The target was the HK97 gp10 family phage protein from Mycobacteriales.

Target sequence: MASVTITVDSAQVRKMLEIAPERVRTRLNRVLNIVAVETQREMRIKAQVGVSGDLRQSIKQEVTGTTAIIGPTAKYAEAVENGSRPHWTSVKPDTSLYKWAKAKGISPYAVQRSIAYKGTKAHPFVAPTVTLMEPRIQRRFDTEIDKLTEELMNG

Starting nanobody (both chains are numbered sequentially): EVQLQASGGGLVQAGGSLRLSCAASGRTSSIYLMAWFRQAPGKEREFVTAISRSGDYISYTDSVKGRFTISRDNAKNTVYLEMNSLKPEDTAVYYCATKPSSILIMIPFERLYNYWGQGTQVTVSS

Predicted complex (target, then binder):
């Protein structure tokens, strides 16, 4: 699992949801859509190095209510992010490994043997995205929560 | 300044059940996201499940969906992991961890959690 989940879970937000649920949900959803797009963009940029174009293009974002999920949909994404230990793999033509090897101009069988003896090296693209985006996301939510707090106290 | 204490591990036969607890102490007002990770012998530590402070957001790794249930009791500052239909593959040291931010980002990545408990051993025999 190599996806990023963004949501806000605070006592202040819960209290505001009791007072003005639709206004709060609408405002938080707006911020979530902005940060989801930004996070997806940054993740794709960081995935330009050391990962396949298929994996990079599989990076999607989805916002549902007050939750956003951003990340690659390819099953092998976790192994790319974290690397893997030595193990045997399939190199049949319909596998992600075969397609990746062909895209790189490398023998699928040579890649299979390398993974069997050495495993795979990590090529992080999700974790660096979070490191970059977390303070930006926090600032955007803090700003919006402050505005909402002022509006609800005044109105 | 947060201390986490995981407990409830043990030996159980395949198909059995266990309930793990993770009690938090110290600066518990800053605890938002609580998670369980596990590490099998010779393997990397892997994400199992996480729960937000409100309980409204819960995430499970695919291999435990439908079998494990995470819950929390904020009055006791304790998170529970109910493990059912246990398999030998679930054998591992289980760790609880927390991230104090109210923004829940990168839940499955262990390096983004700030505080960790000592592990509790779960052994599932065939």
């Amino acid at each position: 699992m190599a996806s990023v989940t963004i949501t806000v879970d605070s006592a202040q937000v819960r209290k505001m949801l009791e007072i003005a649920p639709e206004r709060v949900r609408t405002r938080l959803n707006r911020v979530l859509n902005i940060v989801a797009v930004e996070t997806q963009r940054e993740m794709r940029i960081k995935a330009q190095v050391g990962v396949s174009g298929d994996l990079r293009q599989s990076i999607k974002q989805e916002v549902t209510g007050t939750t956003a999920i951003i990340g690659p949909t390819a099953k092998y994404a976790e192994a790319v992010e974290n690397g893997s230990r030595p193990h045997w793999t399939s190199v049949k033509p319909d596998t992600s490994l075969y397609k990746w090897a062909k895209a790189k101009g490398i023998s699928p069988y040579a890649v299979q043997r390398s993974i069997a003896y050495k495993g795979t090296k990590a090529h992080p693209f999700v974790a660096p995205t979070v490191t970059l985006m977390e303070p930006r996301i926090q600032r955007r939510f803090d700003t919006e929560i402050d505005k909402l707090t002022e509006e609800l106290m005044n109105g | 300044e947060v201390q986490l204490q995981a407990s409830g591990g043990g030996l159980v036969q395949a198909g059995g059940s266990l309930r793990l607890s993770c009690a938090a102490s110290g600066r518990t007002s800053s605890i938002y996201l609580m998670a369980w990770f596990r590490q099998a012998p010779g393997k990397e530590r892997e994400f199992v499940t996480a729960i937000s402070r409100s309980g409204d957001y819960i995430s499970y790794t695919d291999s435990v969906k439908g079998r494990f249930t995470i819950s929390r009791d904020n009055a006791k500052n304790t998170v529970y992991l109910e493990m059912n239909s246990l398999k030998p593959e679930d054998t591992a040291v289980y760790y609880c961890a927390t991230k104090p931010s109210s923004i829940l980002i990168m839940i499955p990545f262990e390096r983004l959690y700030n505080y960790w408990g000592q592990g509790t051993q779960v052994t599932v025999s065939s």

Every structure and binding outcome described here was computed, and nothing was measured.

The first candidate made the changes S101R/L104T/F109W in CDR3 of the starting nanobody, which served as the initial reference. That design had no reliably modelled complex, so the old residues had no assignable contacts. Predicted target affinity was lower for the variant. It could not be placed reliably either, leaving no structural explanation, and was discarded.

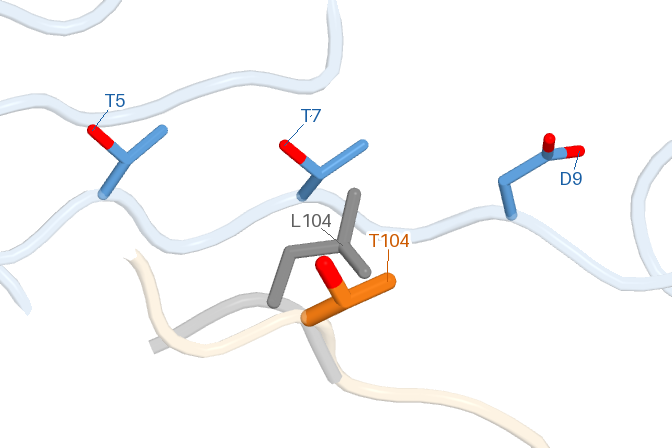
L104T with target Thr5, Thr7 and Asp9; close-ups show old side chains in gray, new ones in orange and target residues in blue. The close-ups each come from a single predicted structure, whose polar contacts are dashed; only those that persist from model to model count as bonds in the text.

S102K/L104I changed two CDR3 residues, again without known contacts. The binder bearing it was predicted to engage the target more tightly and became the reference. A defined complex emerged, in which binder Ile104 formed a backbone hydrogen bond with target Thr7 and lay against Thr7 and Asp9. Binder Lys102 grazed target residues 7–9, Gln138 and Asp142. Isoleucine favors extended backbones and may have helped CDR3 align with the target strand, although the two changes were not separated.

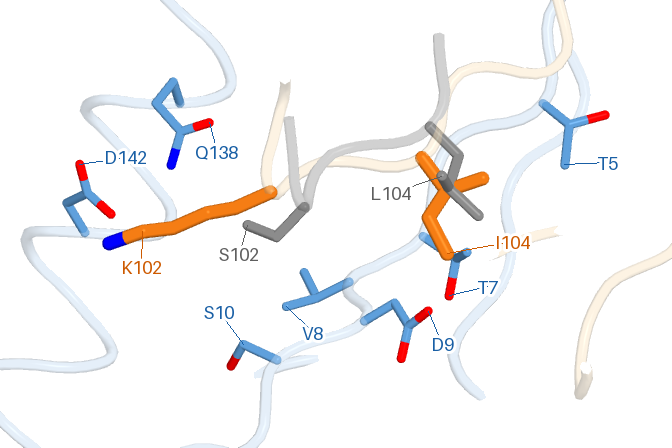
S102K/L104I with target Thr7, Val8, Asp9, Gln138 and Asp142.

K102N/M106D replaced that lysine together with CDR3 Met106, which rested on target Thr5 and shared a backbone hydrogen bond with it. Carrying these changes, the binder formed a weaker predicted interaction than the reference. No dependable pose remained. The loss of methionine packing or of the positive charge near target Asp142 could have been responsible.

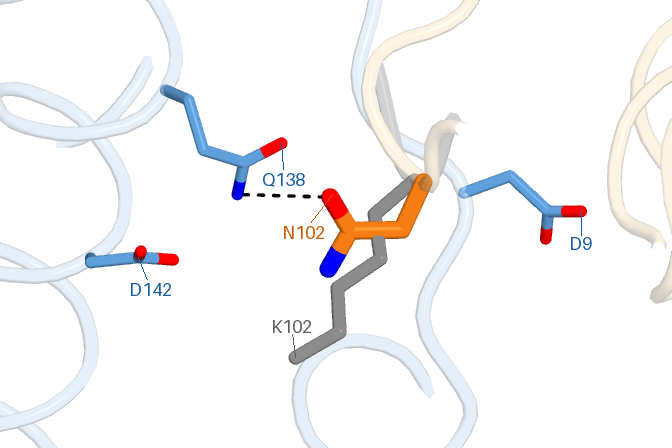
K102N with target Asp9, Gln138 and Asp142.

In S101D/P108A, CDR3 Ser101 had lightly contacted target Glu134 and Gln138, while Pro108 had brushed target Met1 and Ser3. The variant had lower predicted affinity, and its placement was uncertain. An aspartate near Glu134 might be repelled, and removing proline might loosen the loop.

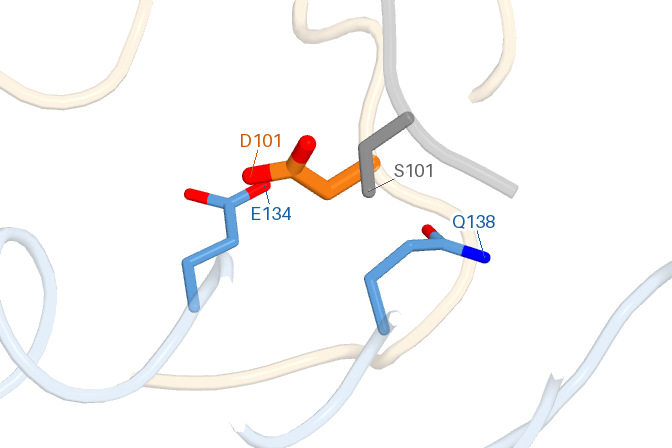
S101D, overlaid on the reference pose, with target Glu134 and Gln138.

M106D was next examined alone, replacing the methionine that lay against target Thr5. This binder was predicted to engage the target less tightly than the reference, and no reliable complex was obtained. Because aspartate can still make backbone hydrogen bonds, the likelier cost in this background was lost side-chain packing or a reduced tendency to form a strand.

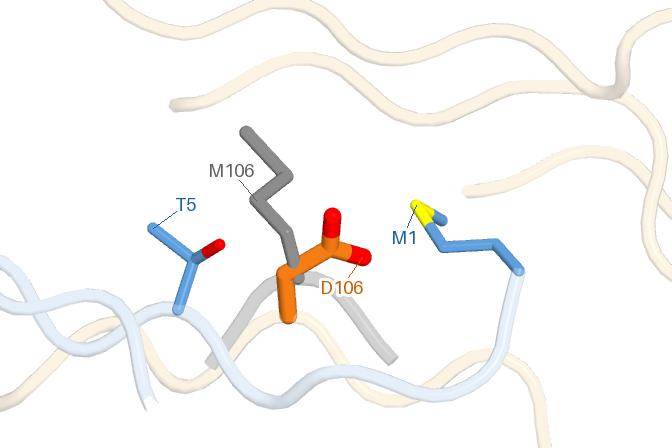
M106D with target Met1 and Thr5.

D56E/M106D/I107Y/F109L combined the same change with three others. CDR2 Asp56 had no persistent contact, whereas CDR3 Ile107 touched target Val130 and Phe109 touched target Glu81 and Val126. The predicted interaction was far stronger, and this candidate became the reference.

Binder Tyr107 spanned target Ala2, Ser3 and Val4 and the helix residues Val126, Ala127 and Val130, with binder Leu109 against target Ala127. The longer Glu56 formed a salt bridge with target Arg14, and Asp106 kept the backbone bond to target Thr5. Hydrogen bonds from binder Gly42, Arg53 and Tyr57 were lost. The broad aromatic contact and new charge pair plausibly outweighed these losses and any cost of Asp106, but neither was isolated.

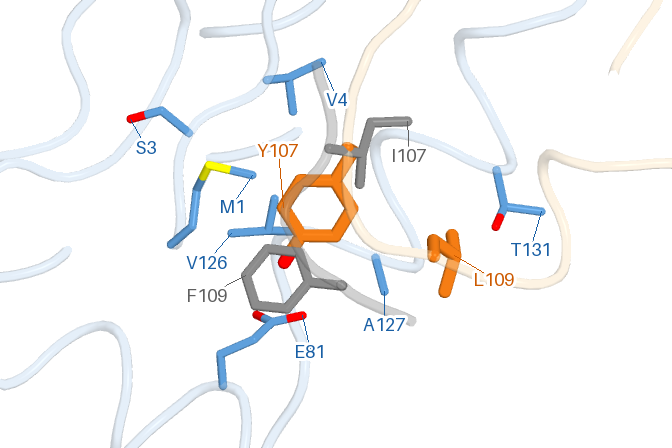
I107Y/F109L with target Ser3, Val4, Glu81, Val126 and Ala127.

S54K/I105Q/L112N altered CDR2 Ser54, which hydrogen-bonded to target Asp9, and two hydrophobic CDR3 residues. Ile105 had contacted target Glu134 and Ile137, and Leu112 had contacted target Val130 and Glu134. Predicted affinity was far below that of the reference, with no well-defined complex. Polar amides probably covered this helix face poorly, and lysine may have been unable to reproduce the short serine hydrogen bond.

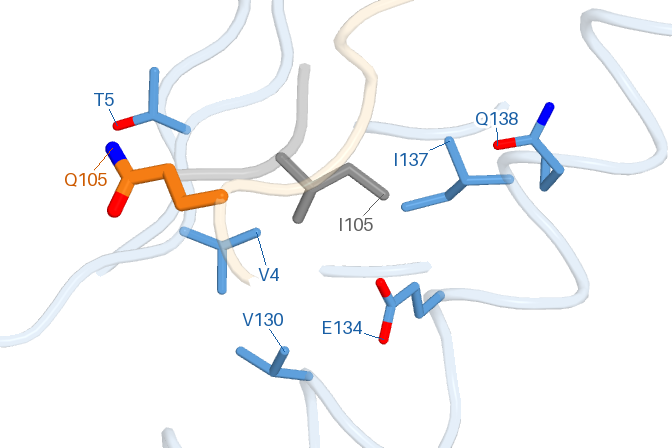
I105Q with target Val130, Glu134, Ile137 and Gln138.

K102N/R111E removed two positive charges from CDR3. Lys102 now formed a salt bridge with target Asp142, and Arg111 made slight contact with target Ala127 and Thr131. The binder bearing these changes was predicted to engage the target far less tightly.

Binder Asn102 made a backbone bond with target Asp9, hydrogen-bonded to Ser10 and lay against Ile145, while binder Tyr32 gained contacts with target Ser10 and Ala11. However, Glu111 had no stable partner, binder Ser52 and Ser54 lost their bonds to target Asp9, and binder Asp62 approached the like-charged target Glu78. The more negative binder may have suited this acidic surface poorly.

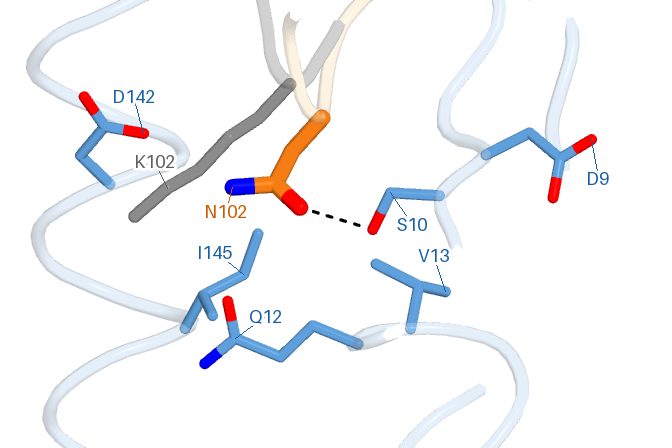
K102N with target Asp9, Ser10, Asp142 and Ile145.

Y57W/Y107T changed CDR2 Tyr57, which lay on target Thr5 and Thr7, and CDR3 Tyr107, which bridged the target's N-terminus and helix. Carrying both, the binder formed a far weaker predicted interaction and could not be positioned with confidence. Threonine was probably too small to span that gap, although the bulkier tryptophan may also have interfered.

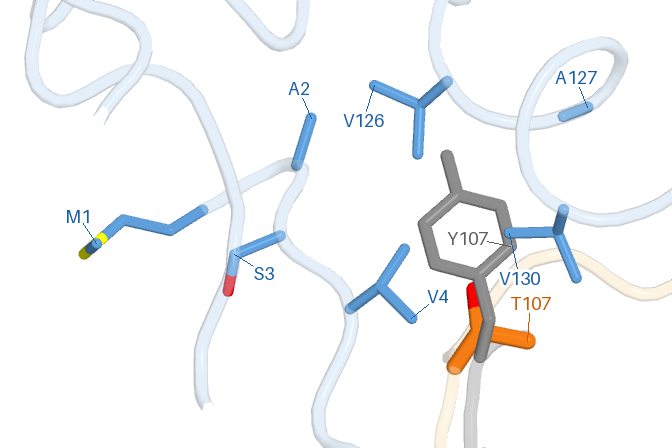
Y107T with target Ser3, Val4, Val126, Ala127 and Val130.

E56R/Y57F/S101A/I105E affected both CDR2 and CDR3. Glu56 had paired with target Arg14, Tyr57 had covered target Thr5 and Thr7, Ser101 had hydrogen-bonded to target Gln138, and Ile105 had touched target Glu134 and Ile137. The variant's predicted affinity was far lower, and its pose was unresolved. Repulsion was a plausible cause, since the changes would put arginine near target Arg14 and glutamate near target Glu134.

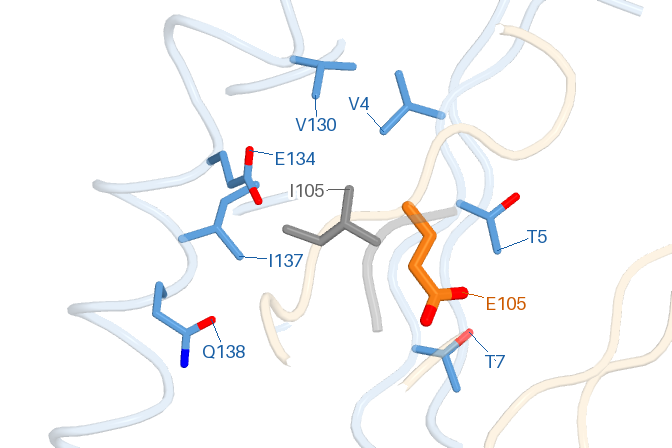
I105E with target Val130, Glu134, Ile137 and Gln138.

Y32R/S52N/S54Q/P108L replaced CDR1 Tyr32, which grazed target Asp9, and the CDR2 serines that hydrogen-bonded to the same aspartate. It also replaced CDR3 Pro108, which rested on target Met1. This binder was predicted to engage the target far less tightly than the reference. No trustworthy complex was available, but larger side chains may have crowded Asp9.

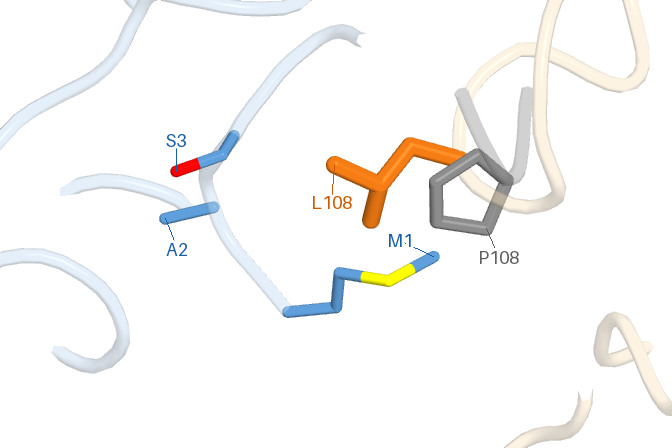
P108L, overlaid on the reference pose, with target Met1, Ala2 and Ser3.

Y32R/S52N/Y57L/Y107D repeated two of the changes around target Asp9 and removed the tyrosines that covered the target's Thr5–Thr7 stretch and Val4–Val130 patch. The predicted interaction was far weaker, again without a settled pose. Aspartate would be costly to bury among valines and alanine, although the other changes could have contributed.

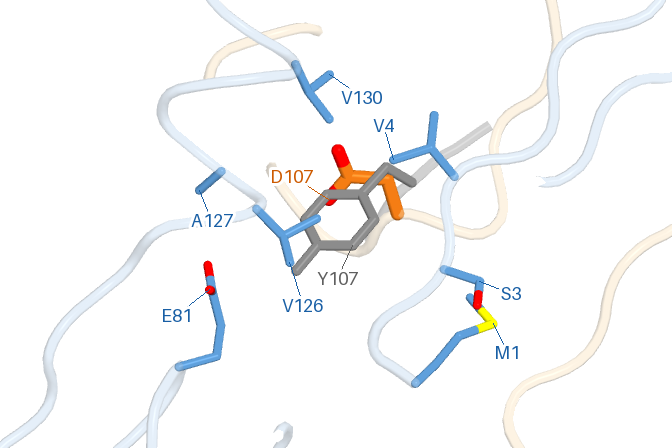
Y107D, overlaid on the reference pose, with target Val4, Glu81, Val126, Ala127 and Val130.

In Y32N/K102N/N114D, binder Tyr32 had only skimmed target Asp9, Lys102 had paired with target Asp142, and CDR3 Asn114 had no lasting contact. Predicted affinity was higher, and the variant became the reference.

Binder Asn32 hydrogen-bonded to the backbone of target Asp9. Asn102 made a backbone bond with that residue, hydrogen-bonded to target Ser10 and Gln12, and contacted Ile145. Asp114 stayed free of the target. Binder Leu109 and Arg111 gained packing against target Val130 and Thr131, respectively, while binder Ser52, Tyr57 and Ile104 each lost a contact. The compact amides appeared to suit the target's polar loop. Because Asn102 had made similar contacts in K102N/R111E, that earlier decline may have owed more to Glu111.

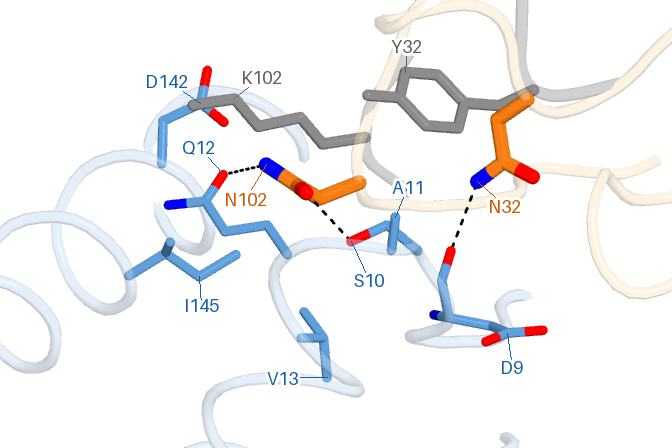
Y32N/K102N with target Asp9, Ser10, Gln12 and Ile145.

L33R changed a CDR1 leucine that had no consistent contact with the target. The binder bearing it was predicted to engage the target more tightly and became the reference. Arg33 had no consistent contact either. Elsewhere, binder Tyr57 moved from target Thr5 to Thr7 and Asp9, and binder Tyr107 gained a hydrogen bond to target Glu81. The benefit was presumably indirect, through loop shape or overall charge, and the contacts did not establish its cause.

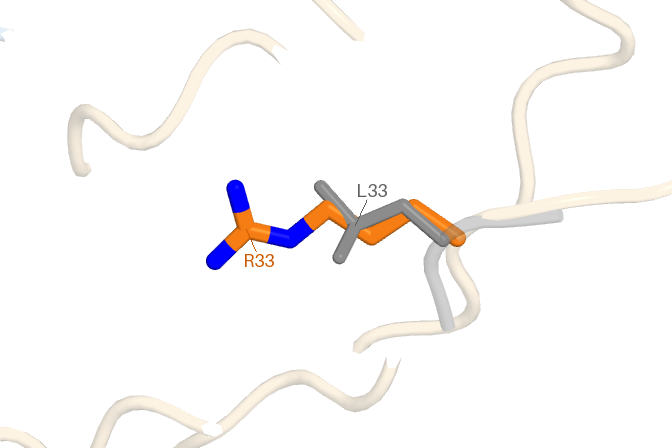
L33R, with no target residue near enough to be drawn.

N32G/I103K removed the CDR1 side chain bonded to the backbone of target Asp9 and replaced CDR3 Ile103, which nestled among target Val8, Ile137, Gln138 and Phe141. Carrying these changes, the binder formed a far weaker predicted interaction. The pose shifted, leaving Gly32 without a partner and Lys103 only skirting target Glu134 and Gln138. New backbone hydrogen bonds appeared, but binder Ser54 and Glu56 lost target Arg14, and binder Lys99 lost its salt bridge to target Glu134. The largely hydrophobic pocket probably could not accommodate a charge.

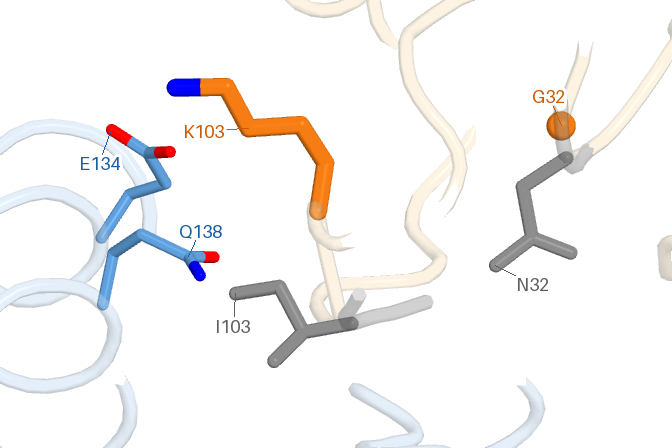
N32G/I103K, with the earlier binder overlaid on the new pose, beside target Glu134 and Gln138.

I103L/I104V/D106E/L112W altered the CDR3 pocket residue Ile103, the backbone partners of target Thr7 and Thr5 (Ile104 and Asp106), and Leu112, which lay on target Val130 and Glu134. Predicted affinity was far lower than for the reference, and the complex was poorly defined. Three changes were conservative, so either their shapes mattered or tryptophan was too large; the candidate did not distinguish these possibilities.

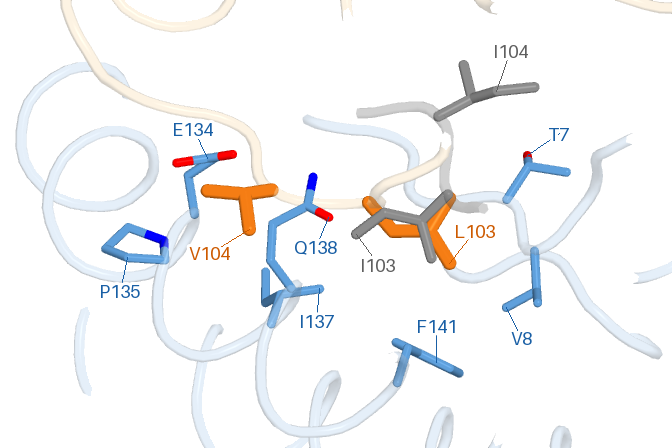
I103L/I104V, overlaid on the reference pose, with target Thr7, Val8, Ile137, Gln138 and Phe141.

S54D changed only CDR2 Ser54, which hydrogen-bonded to both target Asp9 and Arg14. This binder was predicted to engage the target far less tightly. Asp54 formed a salt bridge with Arg14 but sat close to the negative Asp9, and binder Tyr57 lost its contact with Asp9. A hydroxyl can serve both oppositely charged neighbors, whereas a carboxylate probably repelled one at a cost greater than its attraction to the other.

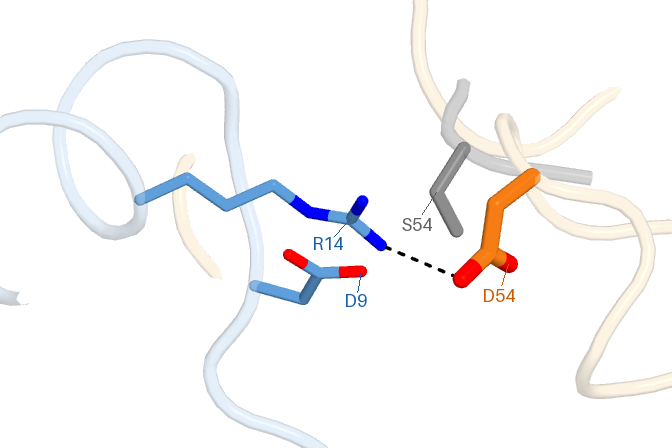
S54D with target Asp9 and Arg14.

R53W/S101F/I103N/I105E replaced CDR2 Arg53, which brushed target Ala11, and three CDR3 residues. Ser101 had bonded to target Gln138, Ile103 had filled the hydrophobic pocket, and Ile105 had rested on target Glu134. The predicted interaction was far weaker than that of the reference, with no credible pose. Polar replacements for both isoleucines and the loss of the serine hydroxyl were all plausible contributors.

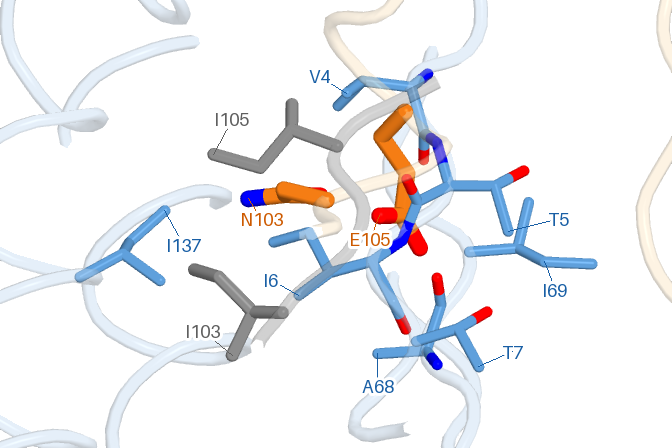
I103N/I105E, overlaid on the reference pose, with target Val4, Thr5, Ile6, Thr7 and Ile137.

The best design overall was the L33R candidate, which had a confidently modelled interface and far higher predicted affinity than the starting nanobody. It carried Y32N/L33R/D56E/S102N/L104I/M106D/I107Y/F109L/N114D.

Final sequence: EVQLQASGGGLVQAGGSLRLSCAASGRTSSINRMAWFRQAPGKEREFVTAISRSGEYISYTDSVKGRFTISRDNAKNTVYLEMNSLKPEDTAVYYCATKPSNIIIDYPLERLYDYWGQGTQVTVSS

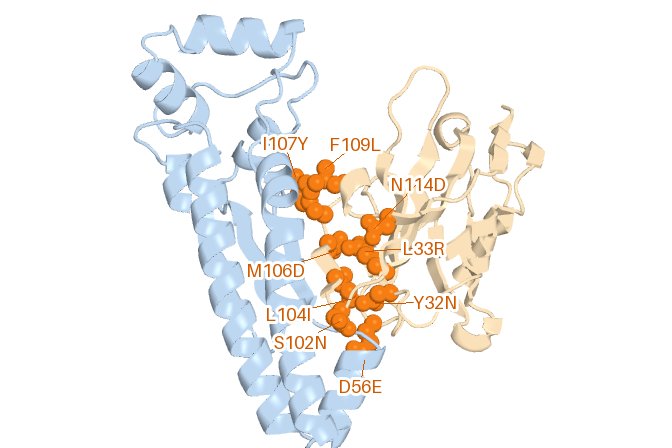
The final complex, with the target in pale blue, the binder in pale orange and side chains that differ from the start as orange spheres.

Taken together, the predictions favored an extended CDR3 whose residues 102, 104 and 106 paired through the backbone with target Asp9, Thr7 and Thr5. Hydrophobic side chains accompanied this pairing: binder Ile103 in the pocket around target Val8, Ile137 and Phe141, Tyr107 between the target's strand and helix, and Ile105, Leu109 and Leu112 along that helix. Around target Asp9 and Ser10, small neutral polar residues were favored, namely binder Asn32, Ser54 and Asn102. Binder Ser101 bonded to target Gln138, while Glu56 and Lys99 complemented target Arg14 and Glu134. Arginine at binder position 33 helped without a direct contact.

The predictions argued against an acidic residue at binder position 54. They also disfavored polar or charged residues at 103 and 105, small replacements for Tyr107, charge reversal at 56 or 111, and bulkier residues at 52 and 54, although these were examined only in combination. Asp106 and Asn102 each appeared in both improved and weakened candidates, so their predicted value depended on the rest of the binder.